The target was the Ig-like V-type domain of human triggering receptor expressed on myeloid cells 1 (TREM-1).

Target sequence: EEKYELKEGQTLDVKCDYTLEKFASSQKAWQIIRDGEMPKTLACTERPSKNSHPVQVGRIILEDYHDHGLLRVRMVNLQVEDSGLYQCVIYQPPKEPHMLFDRIRLVVT

Starting nanobody, numbered sequentially along the chain: EVQLVESGGGVVQPGRSLRLSCAASGFFFAVWDMHWVRQAPGKGLEWIGYIDDEGNTEYNPSLKSLVTISRDDSTNTLYLQMNSLRAEDTAIYYCAKPYGVSILPGDIEKLDYWGKGTLVTVSS

In silico complex, binder last:
């Protein structure tokens, strides 16, 4: 995991690269990991995932850029309680999620 | 392959202005925060400033009055305008970007991709 320190009101902006052809239509998800629990999905793209189509769940915005093999995840207007451990995945139950990027330890102050 | 190529450096007299360019390729430039950093001879790295994907800028307070960062997403080009150059502005100037997470001002340890730099010499 890698630690990122941000202040309240700022935006966490993550670019999660994936193999273009393999995962373009796959559902992508932003998940939080809590102690001793399975990862919890906070937001996910549609199934199939739509190109350049923002999906917003509260303060979380996902946008999948198929032409660039990139899932953009933004958490806007950060709050201290957003602090936690997050991951960006290909969401493919019953298979285990496939991590697209190293886990992010977010610290909001 | 991410490539960042700086140009526009050279020898310039004190008091003059200079614009540096950074040509970007191999990534989706339009969604990235892009940064300028410099290194004076015998000194450490000094963060100059950044511009986000929406065009918002933030600068090192010690340099804020001397520099302006801009971008052109249609040509994948980042710019650094420097004014009223002084001898202490002699440095290698780099453009840089983070790998996977946009970073905040001054956190140069999180910048993962760097150009080779362009030398600016401010000399009488």
């Amino acid at each position: 995991e890698e630690k990122y320190e941000l202040k309240e009101g700022q935006t966490l902006d993550v670019k999660c690269d994936y193999t273009l052809e393999k995962f373009a239509s796959s559902q992508k998800a932003w998940q939080i990991i809590r102690d001793g629990e399975m990862p919890k999905t906070l937001a996910c793209t549609e199934r199939p995932s739509k190109n350049s189509h923002p999906v917003q769940v509260g303060r979380i915005i996902l946008e999948d850029y198929h032409d660039h093999g990139l899932l953009r995840v933004r958490m806007v207007n950060l709050q201290v309680e957003d602090s936690g451990l997050y991951q960006c995945v290909i969401y493919q139950p019953p298979k285990e999620p496939h991590m697209l990027f190293d886990r992010i330890r977010l610290v909001v102050t | 392959e991410v490539q960042l190529v700086e140009s526009g450096g050279g020898v310039v007299q004190p008091g003059r202005s200079l614009r540096l360019s950074c040509a970007a390729s191999g990534f989706f430039f339009a969604v990235w925060d892009m940064h300028w950093v410099r290194q004076a001879p015998g000194k450490g790295l000094e963060w100059i400033g950044y511009i986000d994907d929406e065009g918002n800028t933030e600068y090192n307070p010690s340099l804020k009055s001397l520099v302006t960062i801009s971008r052109d997403d249609s040509t994948n080009t980042l710019y650094l305008q420097m004014n009223s150059l002084r001898a202490e502005d002699t440095a290698i100037y780099y453009c840089a970007k983070p790998y996977g997470v946009s970073i905040l001002p001054g956190d140069i340890e999180k910048l993962d991709y760097w150009g080779k730099g362009t030398l600016v010499t401010v000399s009488s």

All structures and changes in binding were computed, not measured in the lab.

The first mutant was V101Y, in CDR3, where the binder's valine lay against the target's Y4, V14, F101 and I104. It was predicted to bind worse than the starting design and was dropped. The tyrosine kept target Y4 and V14 but lost F101 and I104, and nearby CDR3 residues lost contacts too. The ring was probably too large for this hydrophobic pocket.

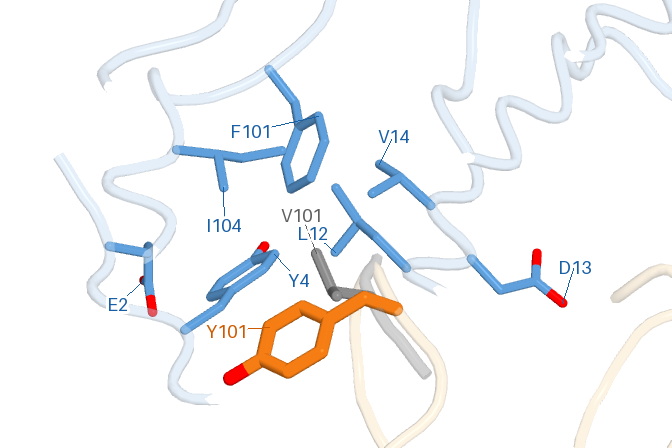
V101Y, with the old side chain in gray, the new one in orange, and target residues including Y4, V14, F101 and I104 in blue. In every panel, a dashed line is a polar contact in that particular model; the text goes by what most predictions agree on, which may be fewer bonds.

Y99K replaced a CDR3 tyrosine that rested on the target's F101. It came out slightly ahead in the prediction and became the best design so far. Lysine also rested on F101, presumably through its hydrocarbon stem, but no new contact explained the gain.

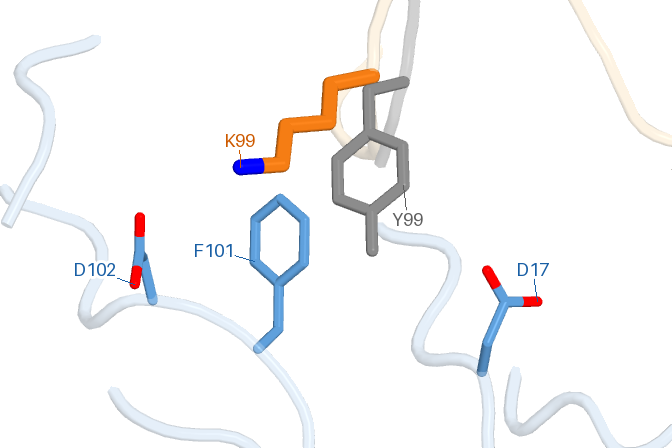
Y99K beside target D17, F101 and D102.

F28Y+V101G+K110R changed the pocket valine, a CDR1 phenylalanine lying on target Y65 and H68, and a CDR3 lysine that touched target Y4 and hydrogen-bonded to the K3 backbone. The mutant ranked lower. Y28 added target L70 and R110 added a salt bridge to target E2, but glycine only grazed the pocket. Emptying the pocket probably cost more than the additions returned.

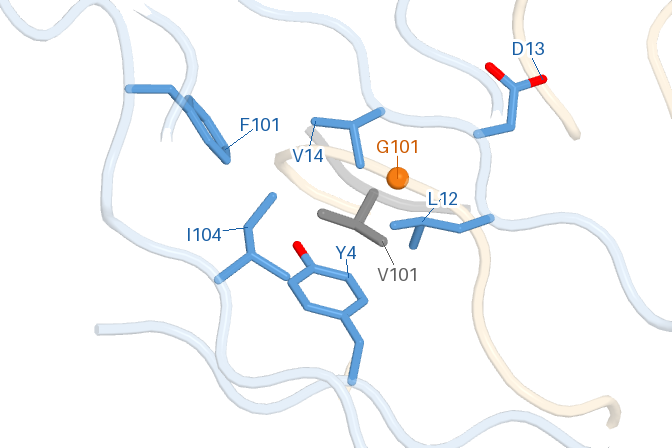
V101G among target Y4, V14, F101 and I104.

V101M+K110F again replaced the pocket valine and the lysine beside target K3 and Y4. It was expected to be a far weaker binder. Methionine reached target L12 but gave up F101 and I104, while phenylalanine lost the hydrogen bond and scarcely met the target. Either substitution could have been responsible.

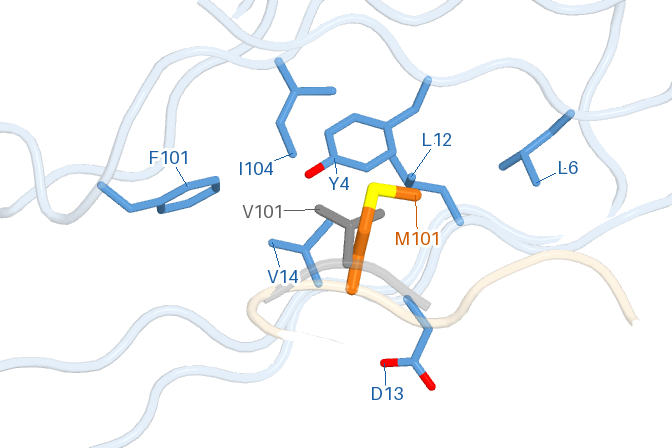
V101M with target Y4, L12, V14, F101 and I104.

K99W+S102E altered the lysine on target F101 and a CDR3 serine that hydrogen-bonded to target K15 and paired backbone to backbone with D13. Predicted binding was about unchanged, and the pair was not kept. Tryptophan stayed on target F101. Glutamate formed a salt bridge with target K15 but also sat near the negative D13, so attraction and repulsion may have cancelled.

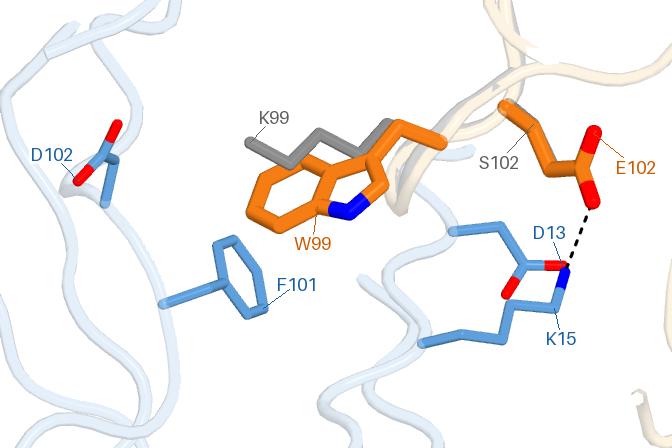
K99W+S102E near target D13, K15, F101 and D102.

S102K+D112K replaced the same serine beside target D13 and K15, together with a CDR3 aspartate that had no lasting contact. It was predicted to bind better and became the best design so far. K102 kept the backbone pairing and lay against target D13, while K112 brushed target E2. Positive charge near these acidic residues plausibly helped, although neither substitution was tested alone.

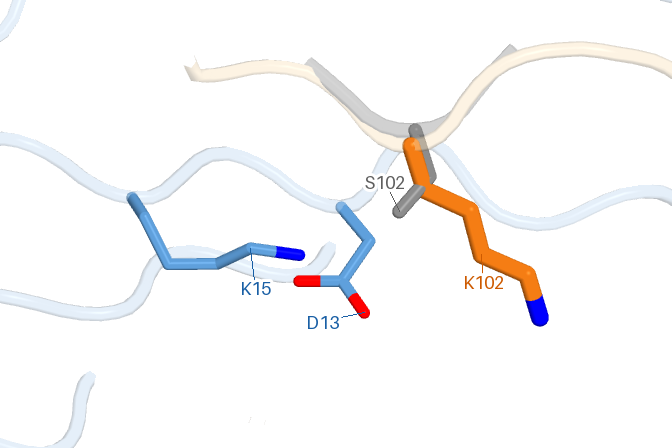
S102K beside target D13 and K15.

F28I+K99N+K110Y changed the ring on target Y65 and H68, the lysine at target K3 and Y4, and binder K99, which now formed a salt bridge with target D102 besides touching F101. The mutant ranked far lower. It could not be placed reliably on the target, so no particular contact could be blamed.

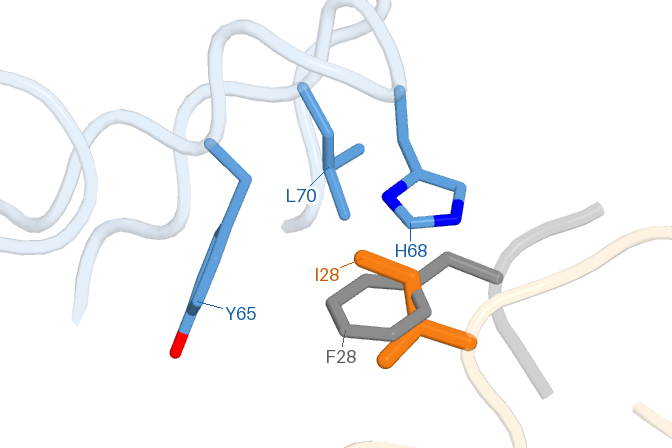
F28I with target Y65, H68 and L70.

D53Y+G100M replaced a CDR2 aspartate, salt-bridged to target R72 and close to D13, and a CDR3 glycine whose backbone paired with target K15. It was predicted to weaken binding greatly. Y53 still hydrogen-bonded to R72 but offered no opposite charge. M100 kept its backbone pairing and reached target F101, while binder K99 lost its contacts. Either the missing charge or this rearrangement may have hurt.

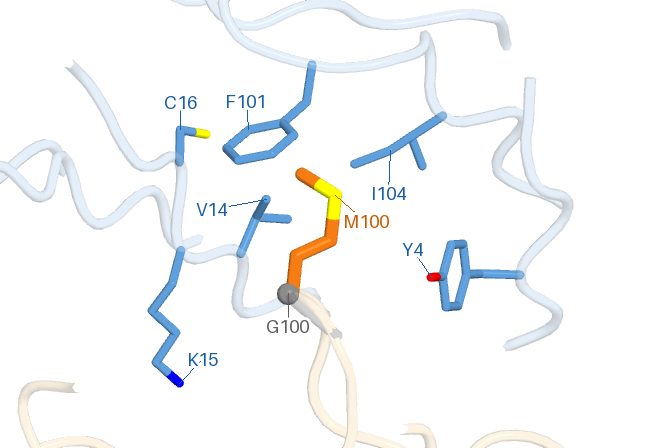
G100M near target Y4, K15 and F101.

K102S+L104N restored serine in place of the lysine on target D13 and replaced a CDR3 leucine that touched target L6. The mutant came out about level in the prediction and was not adopted. Serine regained its hydrogen bond to target K15, and asparagine bonded to the target's E5 backbone. Lysine at binder position 102 thus seemed dispensable, at least with N104 and K112 present.

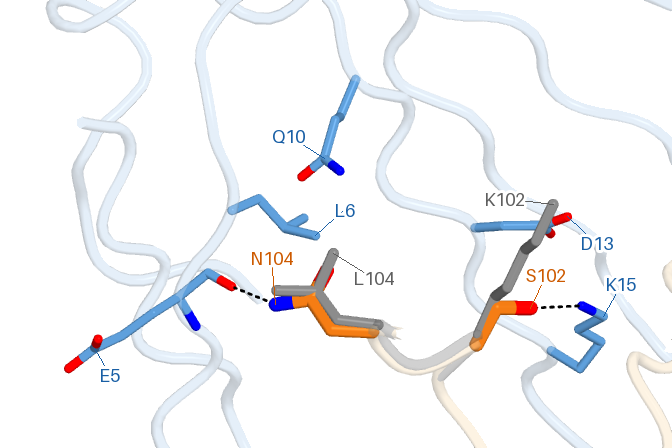
K102S+L104N alongside target E5, L6, D13 and K15.

F28T+D53Q+K102P changed the ring on target Y65 and H68, the acid paired with target R72, and the lysine bonded through its backbone to target D13. It was predicted to bind far worse, and no dependable binding geometry emerged. Proline lacks an amide hydrogen and could have disrupted the backbone pairing, but the other substitutions were also plausible causes.

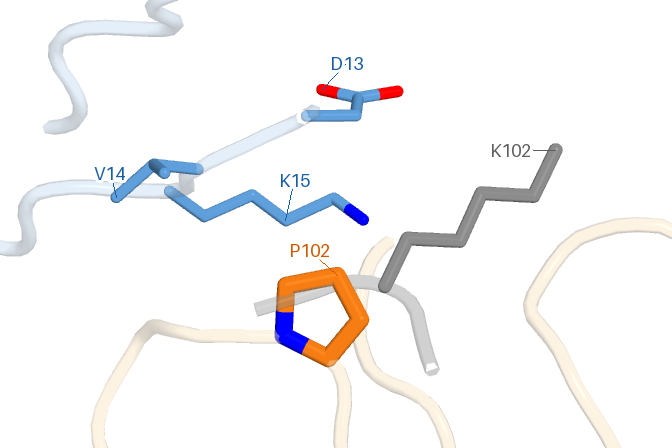
K102P with target D13, V14 and K15.

In V31F+K99R+L104N, the original CDR1 valine touched target Y65 and R72 and bonded through its backbone to K15. The lysine met target F101 and D102, and the leucine met L6. The mutant came out behind in the prediction. R99 preserved the lysine's contacts and N104 again bonded to target E5, but F31 traded the valine's partners for target H68 and L70. Its bulk was the likeliest problem.

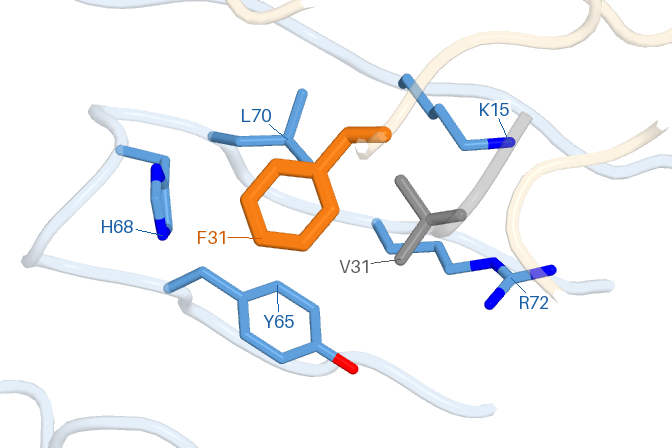
V31F among target K15, Y65, H68, L70 and R72.

V101G+L104N replaced the pocket valine and the leucine on target L6. It was expected to be a much weaker binder. Glycine made a backbone hydrogen bond to target Y4 but lost the hydrophobic packing, while N104 bonded to target E5 as before. Since L104N had been tolerated alongside K102S, the vacant pocket was the more probable cause.

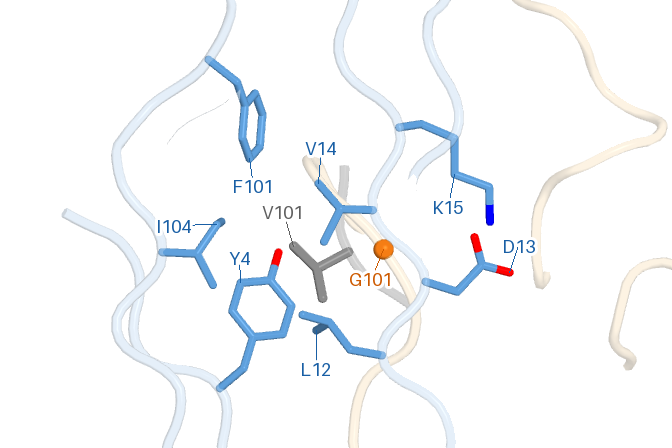
V101G with target Y4, V14, F101 and I104.

V101I+L104N changed the same leucine and added a single carbon to the valine that touched target Y4, V14, F101 and I104. This mutant ranked lower. Isoleucine retained all those partners and N104 bonded to target E5 and Q10, although binder V31 left target Y65 and binder K99 left target F101. The local contacts did not explain the result; even a little extra volume may have shifted the binder.

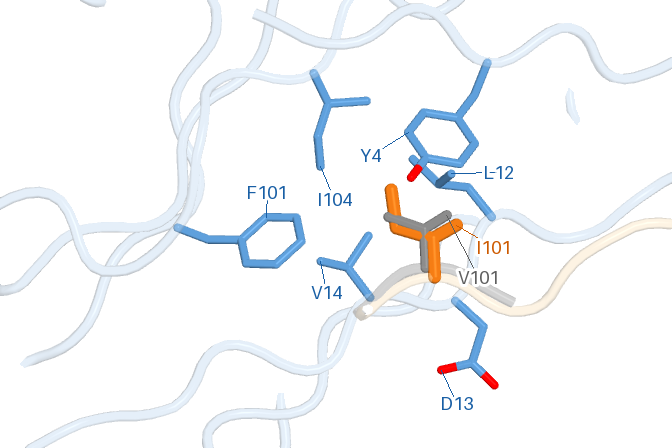
V101I among target Y4, V14, F101 and I104.

G100W put a large ring on the residue whose backbone paired with target K15. It was predicted to weaken binding. Tryptophan kept that pairing and lay on target F101, but binder K99 and V101 both lost touch with F101, and the salt bridge from K99 to target D102 disappeared. The new packing apparently did not repay what it displaced.

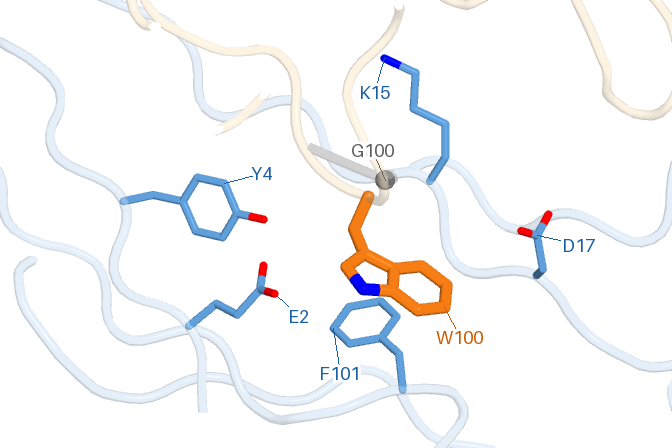
G100W near target Y4, K15, D17 and F101.

F28H+K102R exchanged the phenylalanine on target Y65 and H68 and the lysine on target D13. The mutant was predicted to bind worse. Histidine kept the ring's partners, added target L70 and hydrogen-bonded to H68. Arginine formed a salt bridge with target D13 but approached the positive R72. That repulsion, or the more polar ring, may have outweighed the added contacts.

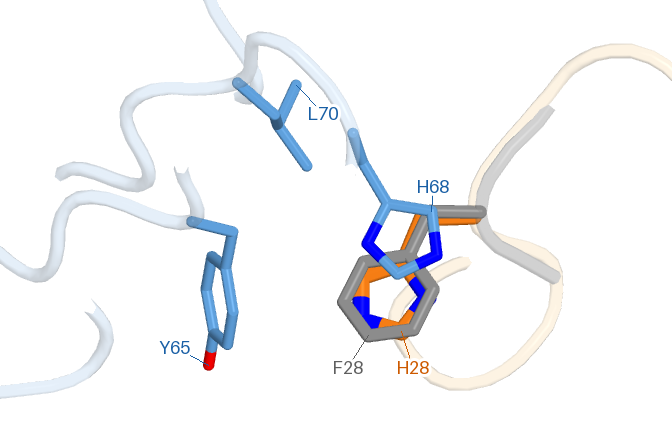
F28H beside target Y65, H68 and L70.

F28Y+G100E+V101Y changed the ring on target Y65 and H68, the glycine paired with target K15, and the pocket valine. It fell far behind in the prediction, and its position on the target was uncertain. V101Y had been unfavorable alone and probably contributed, but the roles of the other substitutions were unresolved.

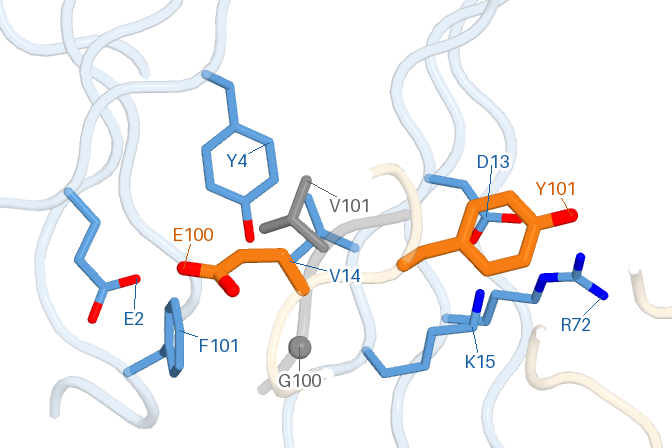
G100E+V101Y with target Y4, V14, K15, F101 and I104.

G100Y+K102R+L104N replaced the glycine paired with target K15, the lysine on target D13 and the leucine on target L6. It ranked slightly higher and became the best design so far. Y100 and R102 kept their backbone pairings and lay against target F101 and D13 respectively, while N104 bonded to the target's E5 backbone. Binder K99 and V101 lost the same contacts as with G100W, so those losses alone did not decide the outcome. Tyrosine may have fitted better than tryptophan, but the small gain could be credited only to the combination.

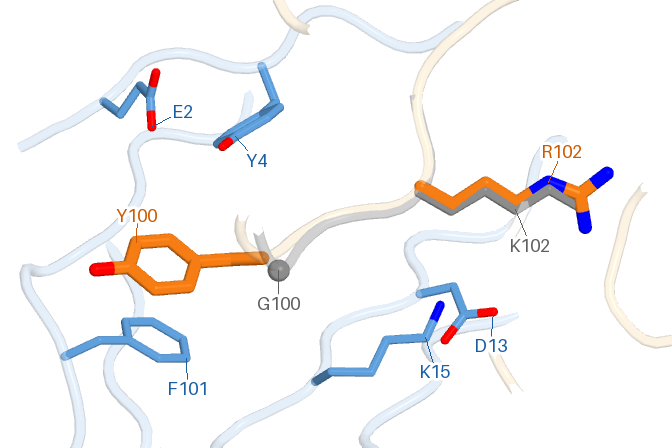
G100Y+K102R near target Y4, D13, K15 and F101.

V31S put a small polar residue in place of the CDR1 valine, which now lay against target K15 and R72. It was predicted to bind far worse and was discarded. Serine kept the backbone hydrogen bond to K15 but lost the packing on both residues. The valine's value probably lay in its nonpolar contact with the hydrocarbon stems of those charged side chains.

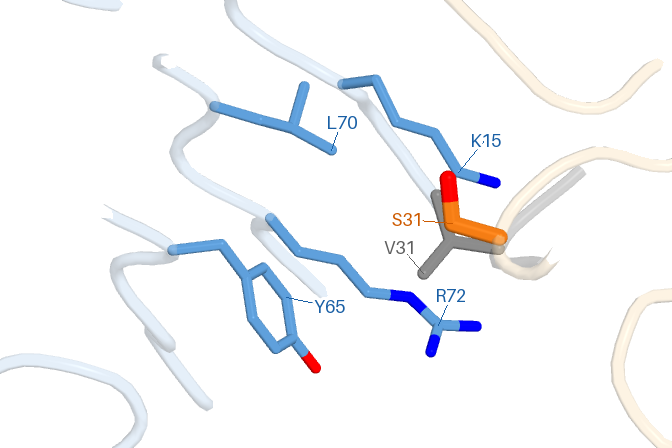
V31S beside target K15, Y65, L70 and R72.

The best design overall carried Y99K+G100Y+S102R+L104N+D112K. It was predicted to bind far better than the starting nanobody, and its interface was modelled with confidence.

Final sequence: EVQLVESGGGVVQPGRSLRLSCAASGFFFAVWDMHWVRQAPGKGLEWIGYIDDEGNTEYNPSLKSLVTISRDDSTNTLYLQMNSLRAEDTAIYYCAKPKYVRINPGDIEKLKYWGKGTLVTVSS

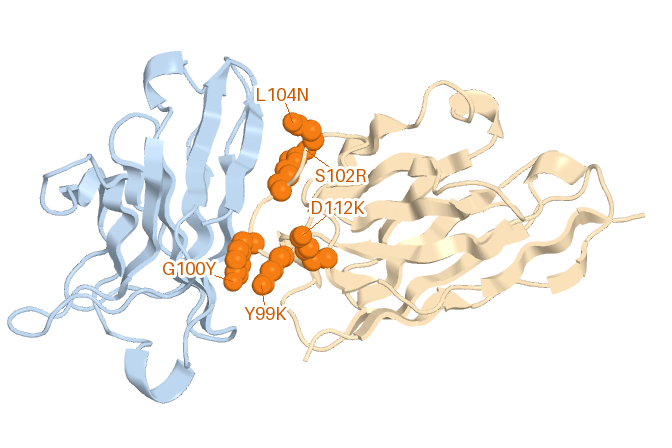
The whole final complex, with the target in pale blue, the binder in pale orange, and side chains that differ from the start as orange spheres.

The predictions favored a binder whose CDR3 backbone, at positions 100 and 102, paired with the target strand bearing K15 and D13. Between those positions they favored valine at 101, seated against target Y4, V14 and I104. Every mutant with a smaller or larger residue there ranked lower, even the one with isoleucine. A compact nonpolar side chain was also preferred at binder position 31, against target K15 and R72. The best designs retained F28 on target Y65 and H68, the acidic D53 opposite target R72, and K110 at target K3 and Y4, although these positions were changed only in combinations.

Around that core, the predictions favored combinations with positive side chains at binder position 102, beside target D13, and at 112, which ended in a salt bridge with target E2. Lysine was slightly preferred to tyrosine at 99. Tyrosine at 100 and asparagine at 104 were favored only together with R102. The changes to avoid were resizing V101, making position 31 polar or probably bulky, placing tryptophan at 100, and replacing several core residues at once, since added contacts elsewhere did not make up for a disturbed core in these predictions.